The target was the surface-adhesin protein E-like domain-containing protein from Nitrosomonadales.

Target sequence: MKKLLLILILALMNTNAIAEWTAVKWDHEDGGLTLYVDHATIRKENNRVKMLSLTDFEVIEKNETDLFSSRTQNEFDCEGKKMRQLYYALYSGSMGKGKMEHSNSEHLKWMPVKSGSMEEAMWTIACGKKA

Starting binder sequence: MEIIITVTPEKDSKDSSKYKLTVDSVDELLKDFIKDFIKYVKSIVDKNVTPLSKEDQELIKRYIVFIWFQLKFLNIDSLTMKFTLNGTEVKIEV

Structure prediction before any mutation:
Amino acid sequence: MKKLLLILILALMNTNAIAEWTAVKWDHEDGGLTLYVDHATIRKENNRVKMLSLTDFEVIEKNETDLFSSRTQNEFDCEGKKMRQLYYALYSGSMGKGKMEHSNSEHLKWMPVKSGSMEEAMWTIACGKKA
Amino acid sequence: MEIIITVTPEKDSKDSSKYKLTVDSVDELLKDFIKDFIKYVKSIVDKNVTPLSKEDQELIKRYIVFIWFQLKFLNIDSLTMKFTLNGTEVKIEV
Repeated sequence: MKKLLLILILALMNTNAIAEWTAVKWDHEDGGLTLYVDHATIRKENNRVKMLSLTDFEVIEKNETDLFSSRTQNEFDCEGKKMRQLYYALYSGSMGKGKMEHSNSEHLKWMPVKSGSMEEAMWTIACGKKA
Repeated sequence: MEIIITVTPEKDSKDSSKYKLTVDSVDELLKDFIKDFIKYVKSIVDKNVTPLSKEDQELIKRYIVFIWFQLKFLNIDSLTMKFTLNGTEVKIEV
């Protein structure tokens, strides 16, 4: 009984190791990409929030289709309505699959979140705001 | 607003395989988004003698698409990216 309880606890702890991507919609959404966020990665520390996002790219050229993706960790300033990119990685396949082609952990500068942007959709989710 | 990114072989060098990366931007906020792109493209170009492999060309193209989508969310009306690979100009417009 203690081993079964431990297995259940480890299984519950490991549920956060599997990314659960939720598609995100926003105003002026165009074709060619799909934005996802992982709600389980939301980490709030006072007015600052970190969250992972994933973007799937579909590029169609002359009857050839290239599918690749990026994963990005962003930090949001909820009161200031700002964000910055902390980390990104490019993958050779969709949904963060395949080879990691490039990554960068250099933090970008804080930038305002503009109305109608994909960044506003992410900020709204990360900060728990109404859309 | 227009961002021009040009990767051009160095004309003043005896080694015609070398490339020059030039960034011309009118928006200071956009410079941070493209700095890593410039650094990444330079690292790929600098490691190849000539010509760039098909794999490296595909990596550059995918990274250009990634940067294009990041900049698109800033409500930029147009973005032109130009670069030259082995004497061939590659142009990507948004």

All structures and effects described here came from computation and interface scoring, and none was measured experimentally.

## Variant 1: position 36

Histidine in place of the binder's Asp36, in the first helix, gave a large predicted gain. The starting design had no reliable binding pose, whereas this variant had one. His36 made no consistent contact with the target, so the contacts did not explain the effect. This variant became the parent, the best design so far and the basis for further replacements.

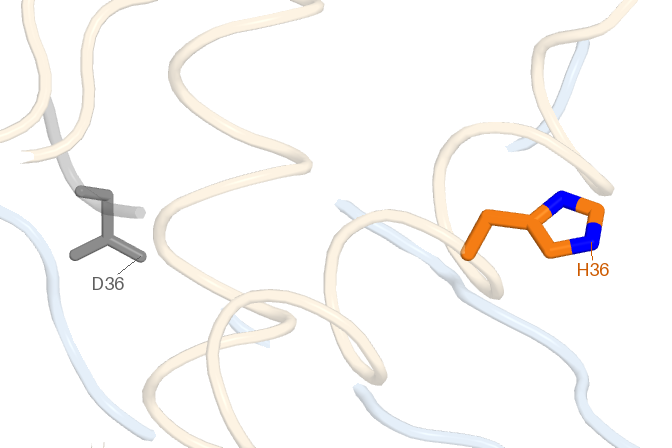
Histidine in place of Asp36, with the old binder laid onto the new pose and no target residue near enough to draw; close-ups show old side chains gray, new ones orange and target residues blue. Throughout, dashed lines are the polar contacts of just the one model drawn; the text follows the consensus of the predictions, so the two can differ.

## Variant 2: positions 62, 66 and 74

With glutamine in place of Arg62, glutamate in place of Phe66 and phenylalanine in place of Leu74, predicted affinity was much lower. All three lay in the binder's second helix. Arg62 had formed salt bridges with the target's Asp66 and Glu101, Phe66 had filled a largely hydrophobic patch, and Leu74 had rested against target Met118 and Glu119. No dependable pose remained. Burying a carboxylate at 66 was a plausible cause, though not an isolated one.

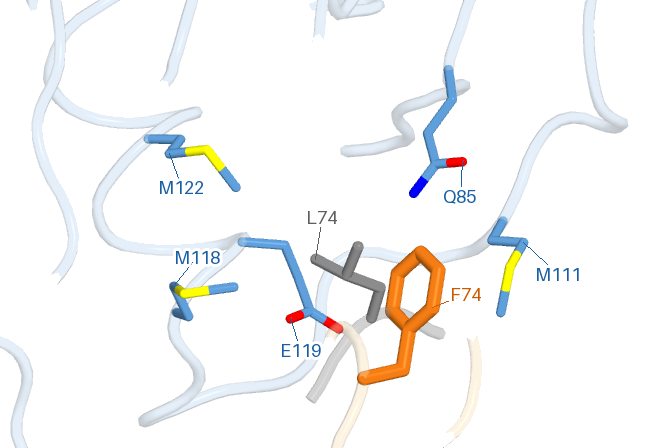
Phenylalanine in place of Leu74, with target Gln85, Met118, Glu119 and Met122.

## Variant 3: positions 61, 68 and 73

Tyrosine in place of Lys61, serine in place of Trp68 and leucine in place of Phe73 produced a large predicted loss, with no convincing pose. In the parent, Lys61 paired with the target's Glu61, Trp68 touched its Leu33, and Phe73 lay against its Trp26, Leu33 and Met118. A positive charge and two aromatic rings went at once, so their effects could not be separated.

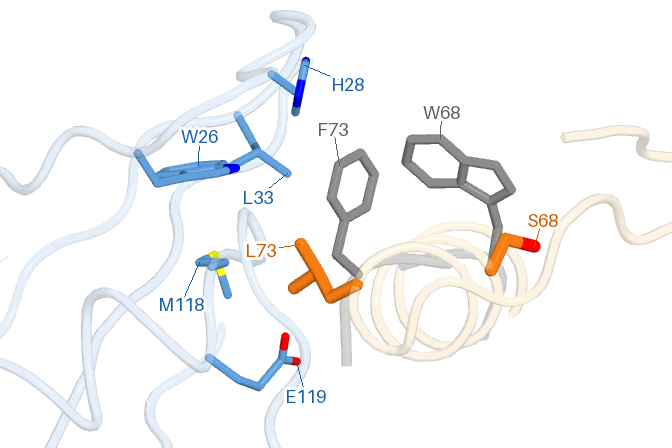
Leucine in place of Phe73 and serine in place of Trp68, with target Trp26, Leu33 and Met118.

## Variant 4: position 66

Threonine in place of Phe66 was far inferior by the score. The ring had nestled among the target's Phe57, Ser70, Tyr88 and Leu90, and without it the binder had no reliable pose. Threonine, which is small, polar and poor at forming helices, probably could not fill this patch.

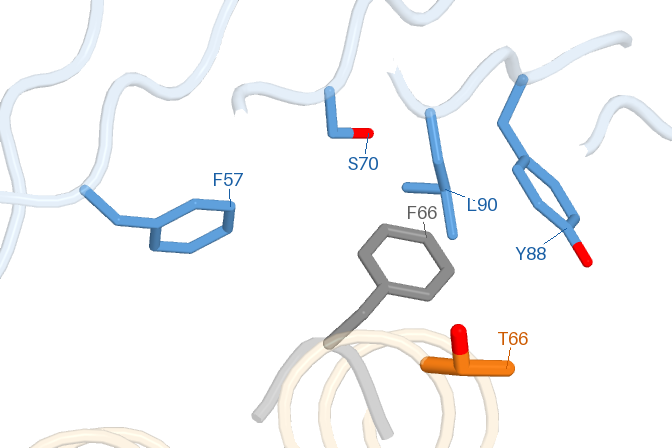
Threonine in place of Phe66, with target Phe57, Ser70, Tyr88 and Leu90.

## Variant 5: position 75

Glycine in place of Asn75 left predicted affinity about the same. This loop residue hydrogen-bonded to the target's Glu119 through its backbone, and glycine kept that bond, suggesting that the side chain contributed little here. The parent was retained.

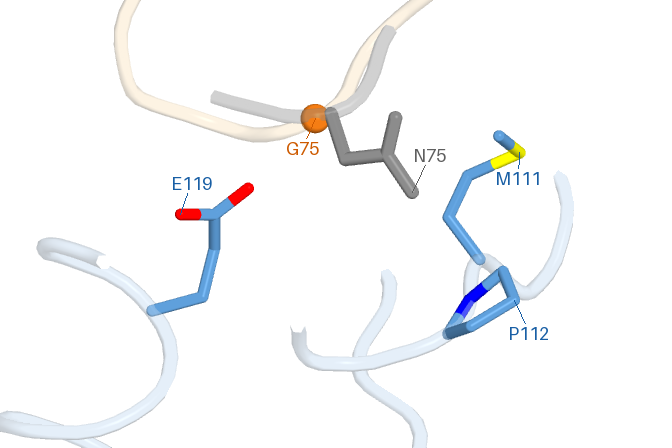
Glycine in place of Asn75, with target Met111, Pro112 and Glu119.

## Variant 6: positions 62, 70 and 75

Combining histidine in place of Arg62, leucine in place of Gln70 and isoleucine in place of Asn75 brought a large predicted loss. The model no longer placed the binder with confidence. Leucine could not reproduce Gln70's hydrogen bond to the target's Gln85, and branched isoleucine may have strained the loop beside target Glu119. Arg62's salt bridges were also at stake, leaving the cause unresolved.

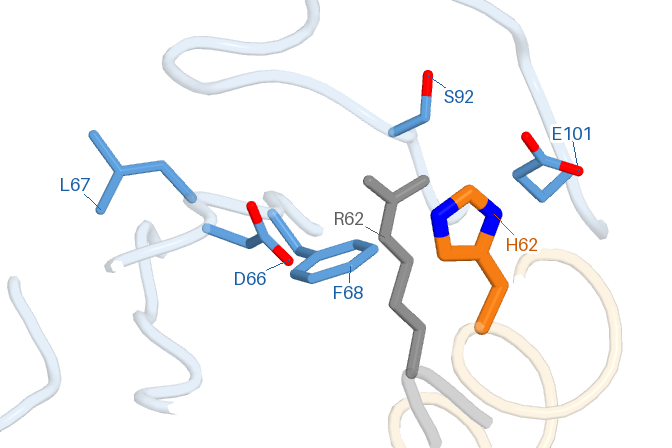
Histidine in place of Arg62, with target Asp66, Phe68 and Glu101.

## Variant 7: position 73

Leucine in place of Phe73, on its own, lowered predicted affinity sharply. The ring had touched the target's Trp26, Leu33 and Met118, while the leucine variant found no dependable pose. This replacement could therefore have accounted for the loss in variant 3, although the contacts did not reveal why leucine fared so poorly.

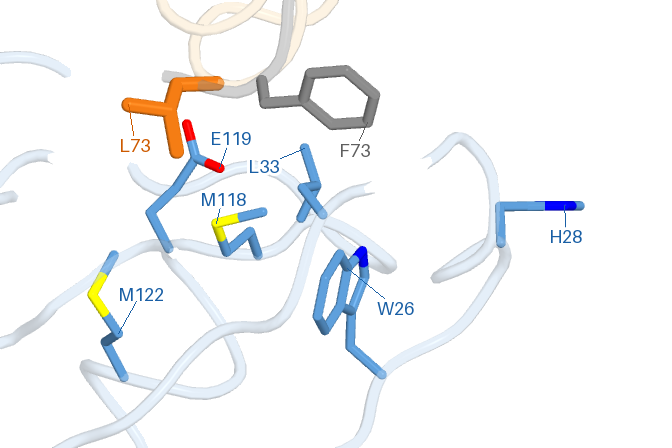
Leucine in place of Phe73, with target Trp26, Leu33 and Met118.

## Variant 8: positions 65, 74 and 76

Tyrosine in place of Val65, methionine in place of Leu74 and leucine in place of Ile76 together yielded a predicted gain. Tyr65 met the same target residues as valine had (Phe57, Val59 and Phe68), and Leu76 stayed against target Leu108. Met74 reached the target's Gln85 and Met122, where leucine had touched Met118 and Glu119, and the binder's Asn75 added a hydrogen bond to Glu119. A broader ring and a flexible methionine may have fitted more snugly. All three were carried into the new parent.

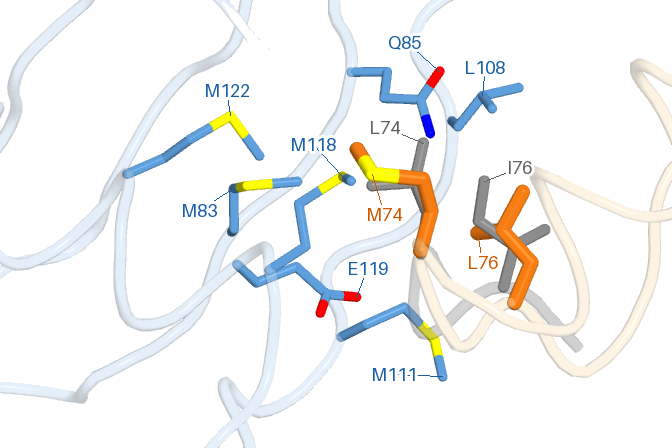
Methionine in place of Leu74 and leucine in place of Ile76, with target Gln85, Leu108, Met118 and Met122.

## Variant 9: position 81

Histidine in place of Met81 proved far inferior by the score. Methionine, on the binder's third strand, had leaned on the target's His102, whereas histidine touched and hydrogen-bonded to target Tyr88. Meanwhile, binder Tyr63 lost its bond to the backbone of target Glu101, and binder Phe66 and Met74 parted from target Phe57 and Gln85, respectively. The new polar contact apparently came at the expense of the surrounding fit.

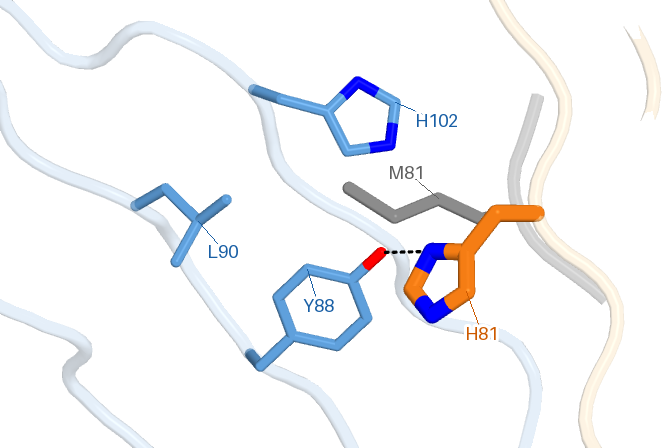
Histidine in place of Met81, with target Tyr88, Leu90 and His102.

## Variant 10: positions 35, 51 and 73

For arginine in place of Lys35, valine in place of Pro51 and valine in place of Phe73, predicted affinity was much lower. Positions 35 and 51 had no lasting target contact before or after. Val73 kept the target's Met118 but lost Trp26 and Leu33, and binder Asn75 lost a hydrogen bond to target Glu119. Reduced packing may have contributed, but so might removing a proline that stiffened a binder loop.

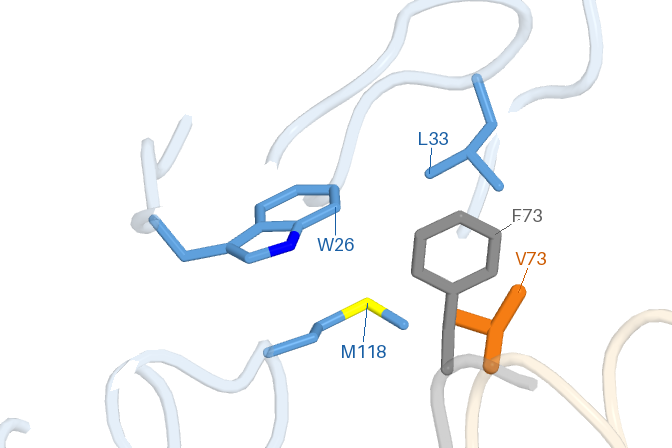
Valine in place of Phe73, with target Trp26, Leu33 and Met118.

## Variant 11: positions 35, 75 and 76

Arginine in place of Lys35, histidine in place of Asn75 and isoleucine in place of Leu76 made no appreciable difference by the score. Arg35 made no steady contact, and Ile76 still touched the target's Leu108. Like asparagine, His75 lay against target Lys114 and Glu119 and hydrogen-bonded to the latter, though the backbone bond was gone. These looked like near-equivalent exchanges, and the parent stayed.

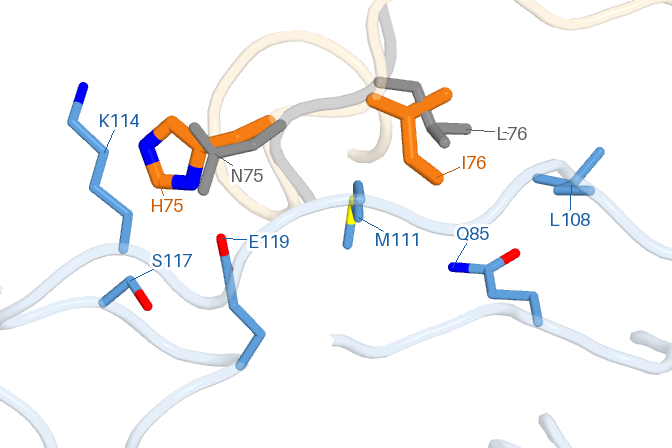
Histidine in place of Asn75 and isoleucine in place of Leu76, with target Leu108, Lys114 and Glu119.

## Variant 12: positions 63, 73 and 82

Phenylalanine in place of Tyr63, valine in place of Phe73 and proline in place of Lys82 led to a large predicted loss and an uncertain pose. The replacements removed the hydroxyl available to bond with the backbone of target Glu101 and shrank the side chain facing target Trp26. Lys82 had made a backbone hydrogen bond to target His102, and proline, lacking an amide hydrogen, may have disrupted that strand contact.

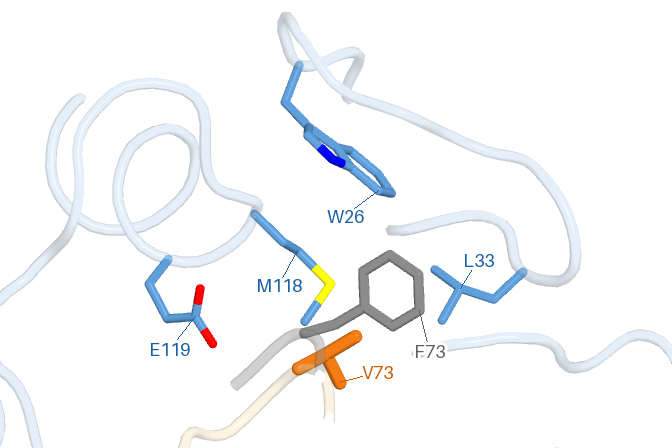
Valine in place of Phe73, with target Trp26, Leu33 and Met118.

## Variant 13: positions 62, 73 and 75

The variant with glutamine in place of Arg62, leucine in place of Phe73 and serine in place of Asn75 was far inferior by the score, and lacked a reliable pose. It gave up the charge facing the target's Asp66 and Glu101 and shortened the side chain beside its Glu119. Leu73 had been damaging alone in an earlier parent, making it a reasonable suspect.

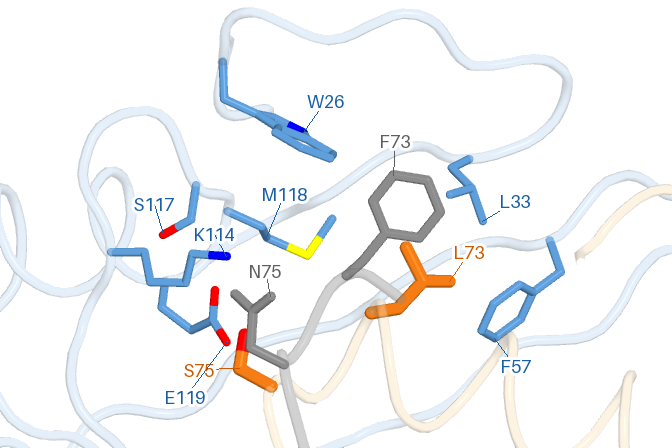
Leucine in place of Phe73 and serine in place of Asn75, laid onto the earlier design's pose, with target Trp26, Leu33, Met118 and Glu119.

## Variant 14: position 73

With arginine in place of Phe73, predicted affinity was essentially unchanged. Arginine lost the target's Trp26 but still touched Leu33 and Met118, and it added a salt bridge to target Asp30. Its long aliphatic stem and charged tip seemed to compensate for the ring. It was not carried forward.

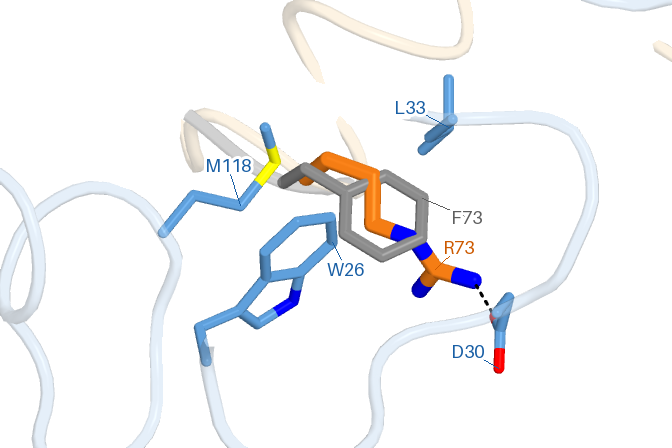
Arginine in place of Phe73, with target Trp26, Asp30, Leu33 and Met118.

## Variant 15: positions 62, 77 and 78

A variant with leucine in place of Arg62, glycine in place of Asp77 and tyrosine in place of Ser78 showed a large predicted loss. No trustworthy pose emerged. Leucine offered nothing polar to the target's Asp66 and Glu101, and glycine removed Asp77's salt bridge to target Lys109, which Ser78 had only grazed. Losing charge pairs at two separate sites was a likely explanation.

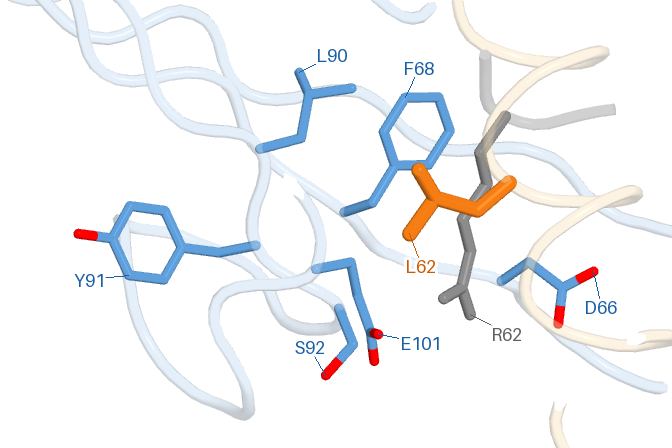
Leucine in place of Arg62, with target Asp66, Phe68 and Glu101.

## Variant 16: positions 35, 62 and 75

Arginine in place of Lys35, histidine in place of Arg62 and histidine in place of Asn75 proved superior by the score. His62 replaced the salt bridges to the target's Asp66 and Glu101 with hydrogen bonds and close packing, and still touched target Phe68. Binder Lys61 gained a salt bridge to that same Asp66. Arg35 and His75 behaved as in the neutral variant 11, which pointed toward His62 without isolating it. All three entered the new parent.

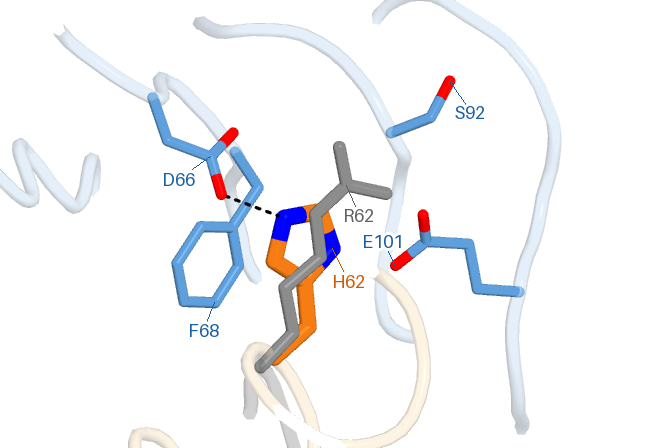
Histidine in place of Arg62, with target Asp66, Phe68 and Glu101.

## Variant 17: positions 21, 73 and 86

Isoleucine in place of Leu21, valine in place of Phe73 and alanine in place of Asn86 gave neither a predicted gain nor a loss. Positions 21 and 86 made no regular target contact. Val73 kept the target's Leu33 and exchanged Trp26 for Met118, while binder Lys61 lost target Asp66. Valine was thus tolerated here, so its companions or the older parent may have explained the losses in variants 10 and 12. The parent was kept.

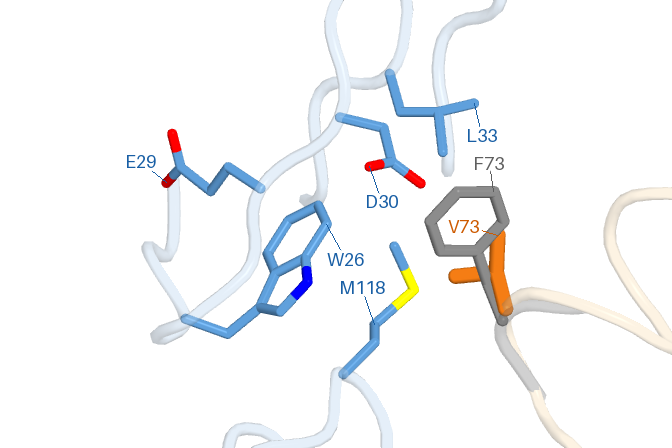
Valine in place of Phe73, with target Trp26, Leu33 and Met118.

## Variant 18: positions 69, 70 and 77

With leucine in place of Phe69, methionine in place of Gln70 and glutamate in place of Asp77, predicted affinity fell steeply. The pose became unreliable. Phe69 had covered the target's Leu33, Thr55, Phe57 and Met118, and Gln70 had hydrogen-bonded to its Gln85. Glutamate preserved the charge facing target Lys109, so the smaller side chain at 69 and the missing amide at 70 seemed likelier causes.

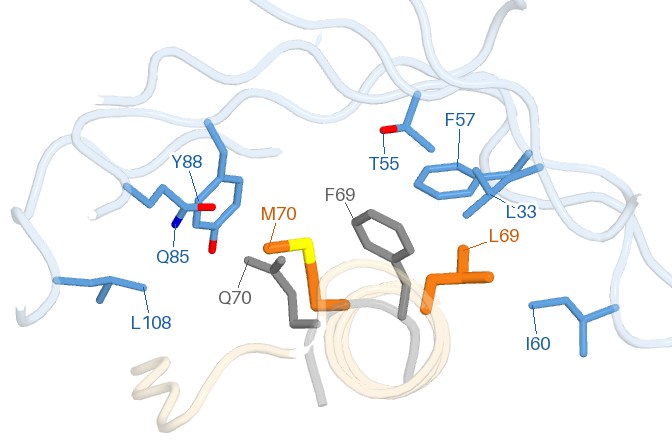
Leucine in place of Phe69 and methionine in place of Gln70, with target Leu33, Thr55, Phe57 and Gln85.

## Variant 19: position 63

Valine in place of Tyr63 was level with the parent by the score. Tyrosine had contacted the target's Leu90 and His102 and bonded to the backbone of its Glu101, whereas valine only brushed Leu90. Those contacts were apparently dispensable in this parent, which was retained.

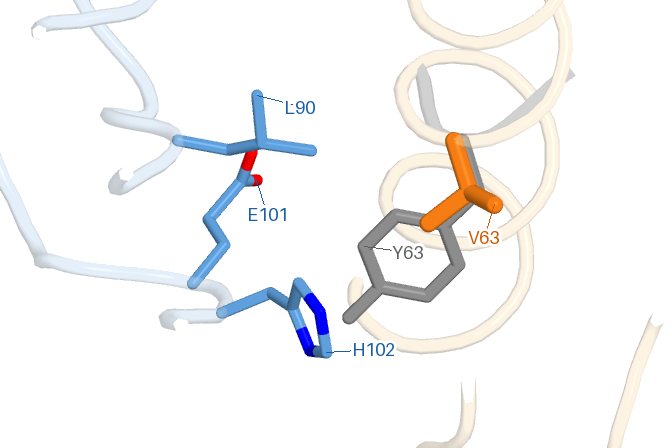
Valine in place of Tyr63, with target Leu90, Glu101 and His102.

## What the predictions favored

The best design overall was variant 16, far superior to the start by the score. It carried Arg35, His36, His62, Tyr65, Met74, His75 and Leu76.

Final binder sequence: MEIIITVTPEKDSKDSSKYKLTVDSVDELLKDFIRHFIKYVKSIVDKNVTPLSKEDQELIKHYIYFIWFQLKFMHLDSLTMKFTLNGTEVKIEV

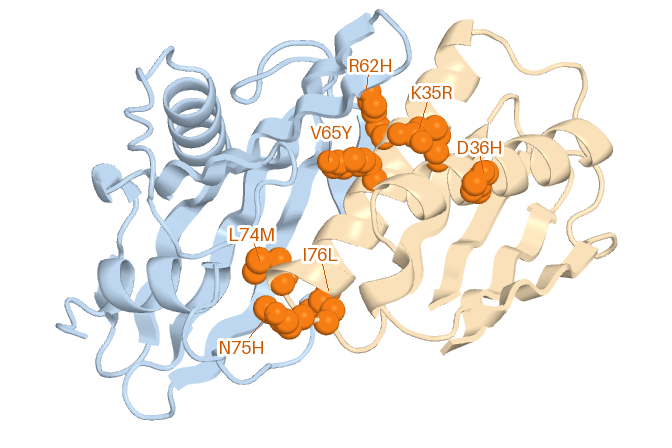
The final complex, with the target pale blue, the binder pale orange and side chains that differ from the start as orange spheres.

The predictions favored a binder whose second helix laid large hydrophobic side chains across the target's sheet. Phe66, facing target Phe57, Tyr88 and Leu90, had the clearest support. Phe69 and Tyr65 extended that surface, Met74 reached target Met83, Met118 and Met122, and Met81 covered target His102 from the binder's strand.

Around this core, the favored chemistry was polar and complementary. Binder His62 donated or shared hydrogen bonds with target Asp66 and Glu101, Lys61 paired with target Glu61 and Asp66, Gln70 bonded to target Gln85, and Asp77 paired with target Lys109. Much of this evidence came from combined replacements. His36 was worth keeping despite having no steady contact.

Positions 63 and 75 allowed some latitude, and 73 accepted arginine or, in one setting, valine. The predictions argued against leucine at 73, small polar residues at 66 and histidine at 81, and less conclusively against proline at 82 or losing the hydrogen-bonding side chains at 62 and 70.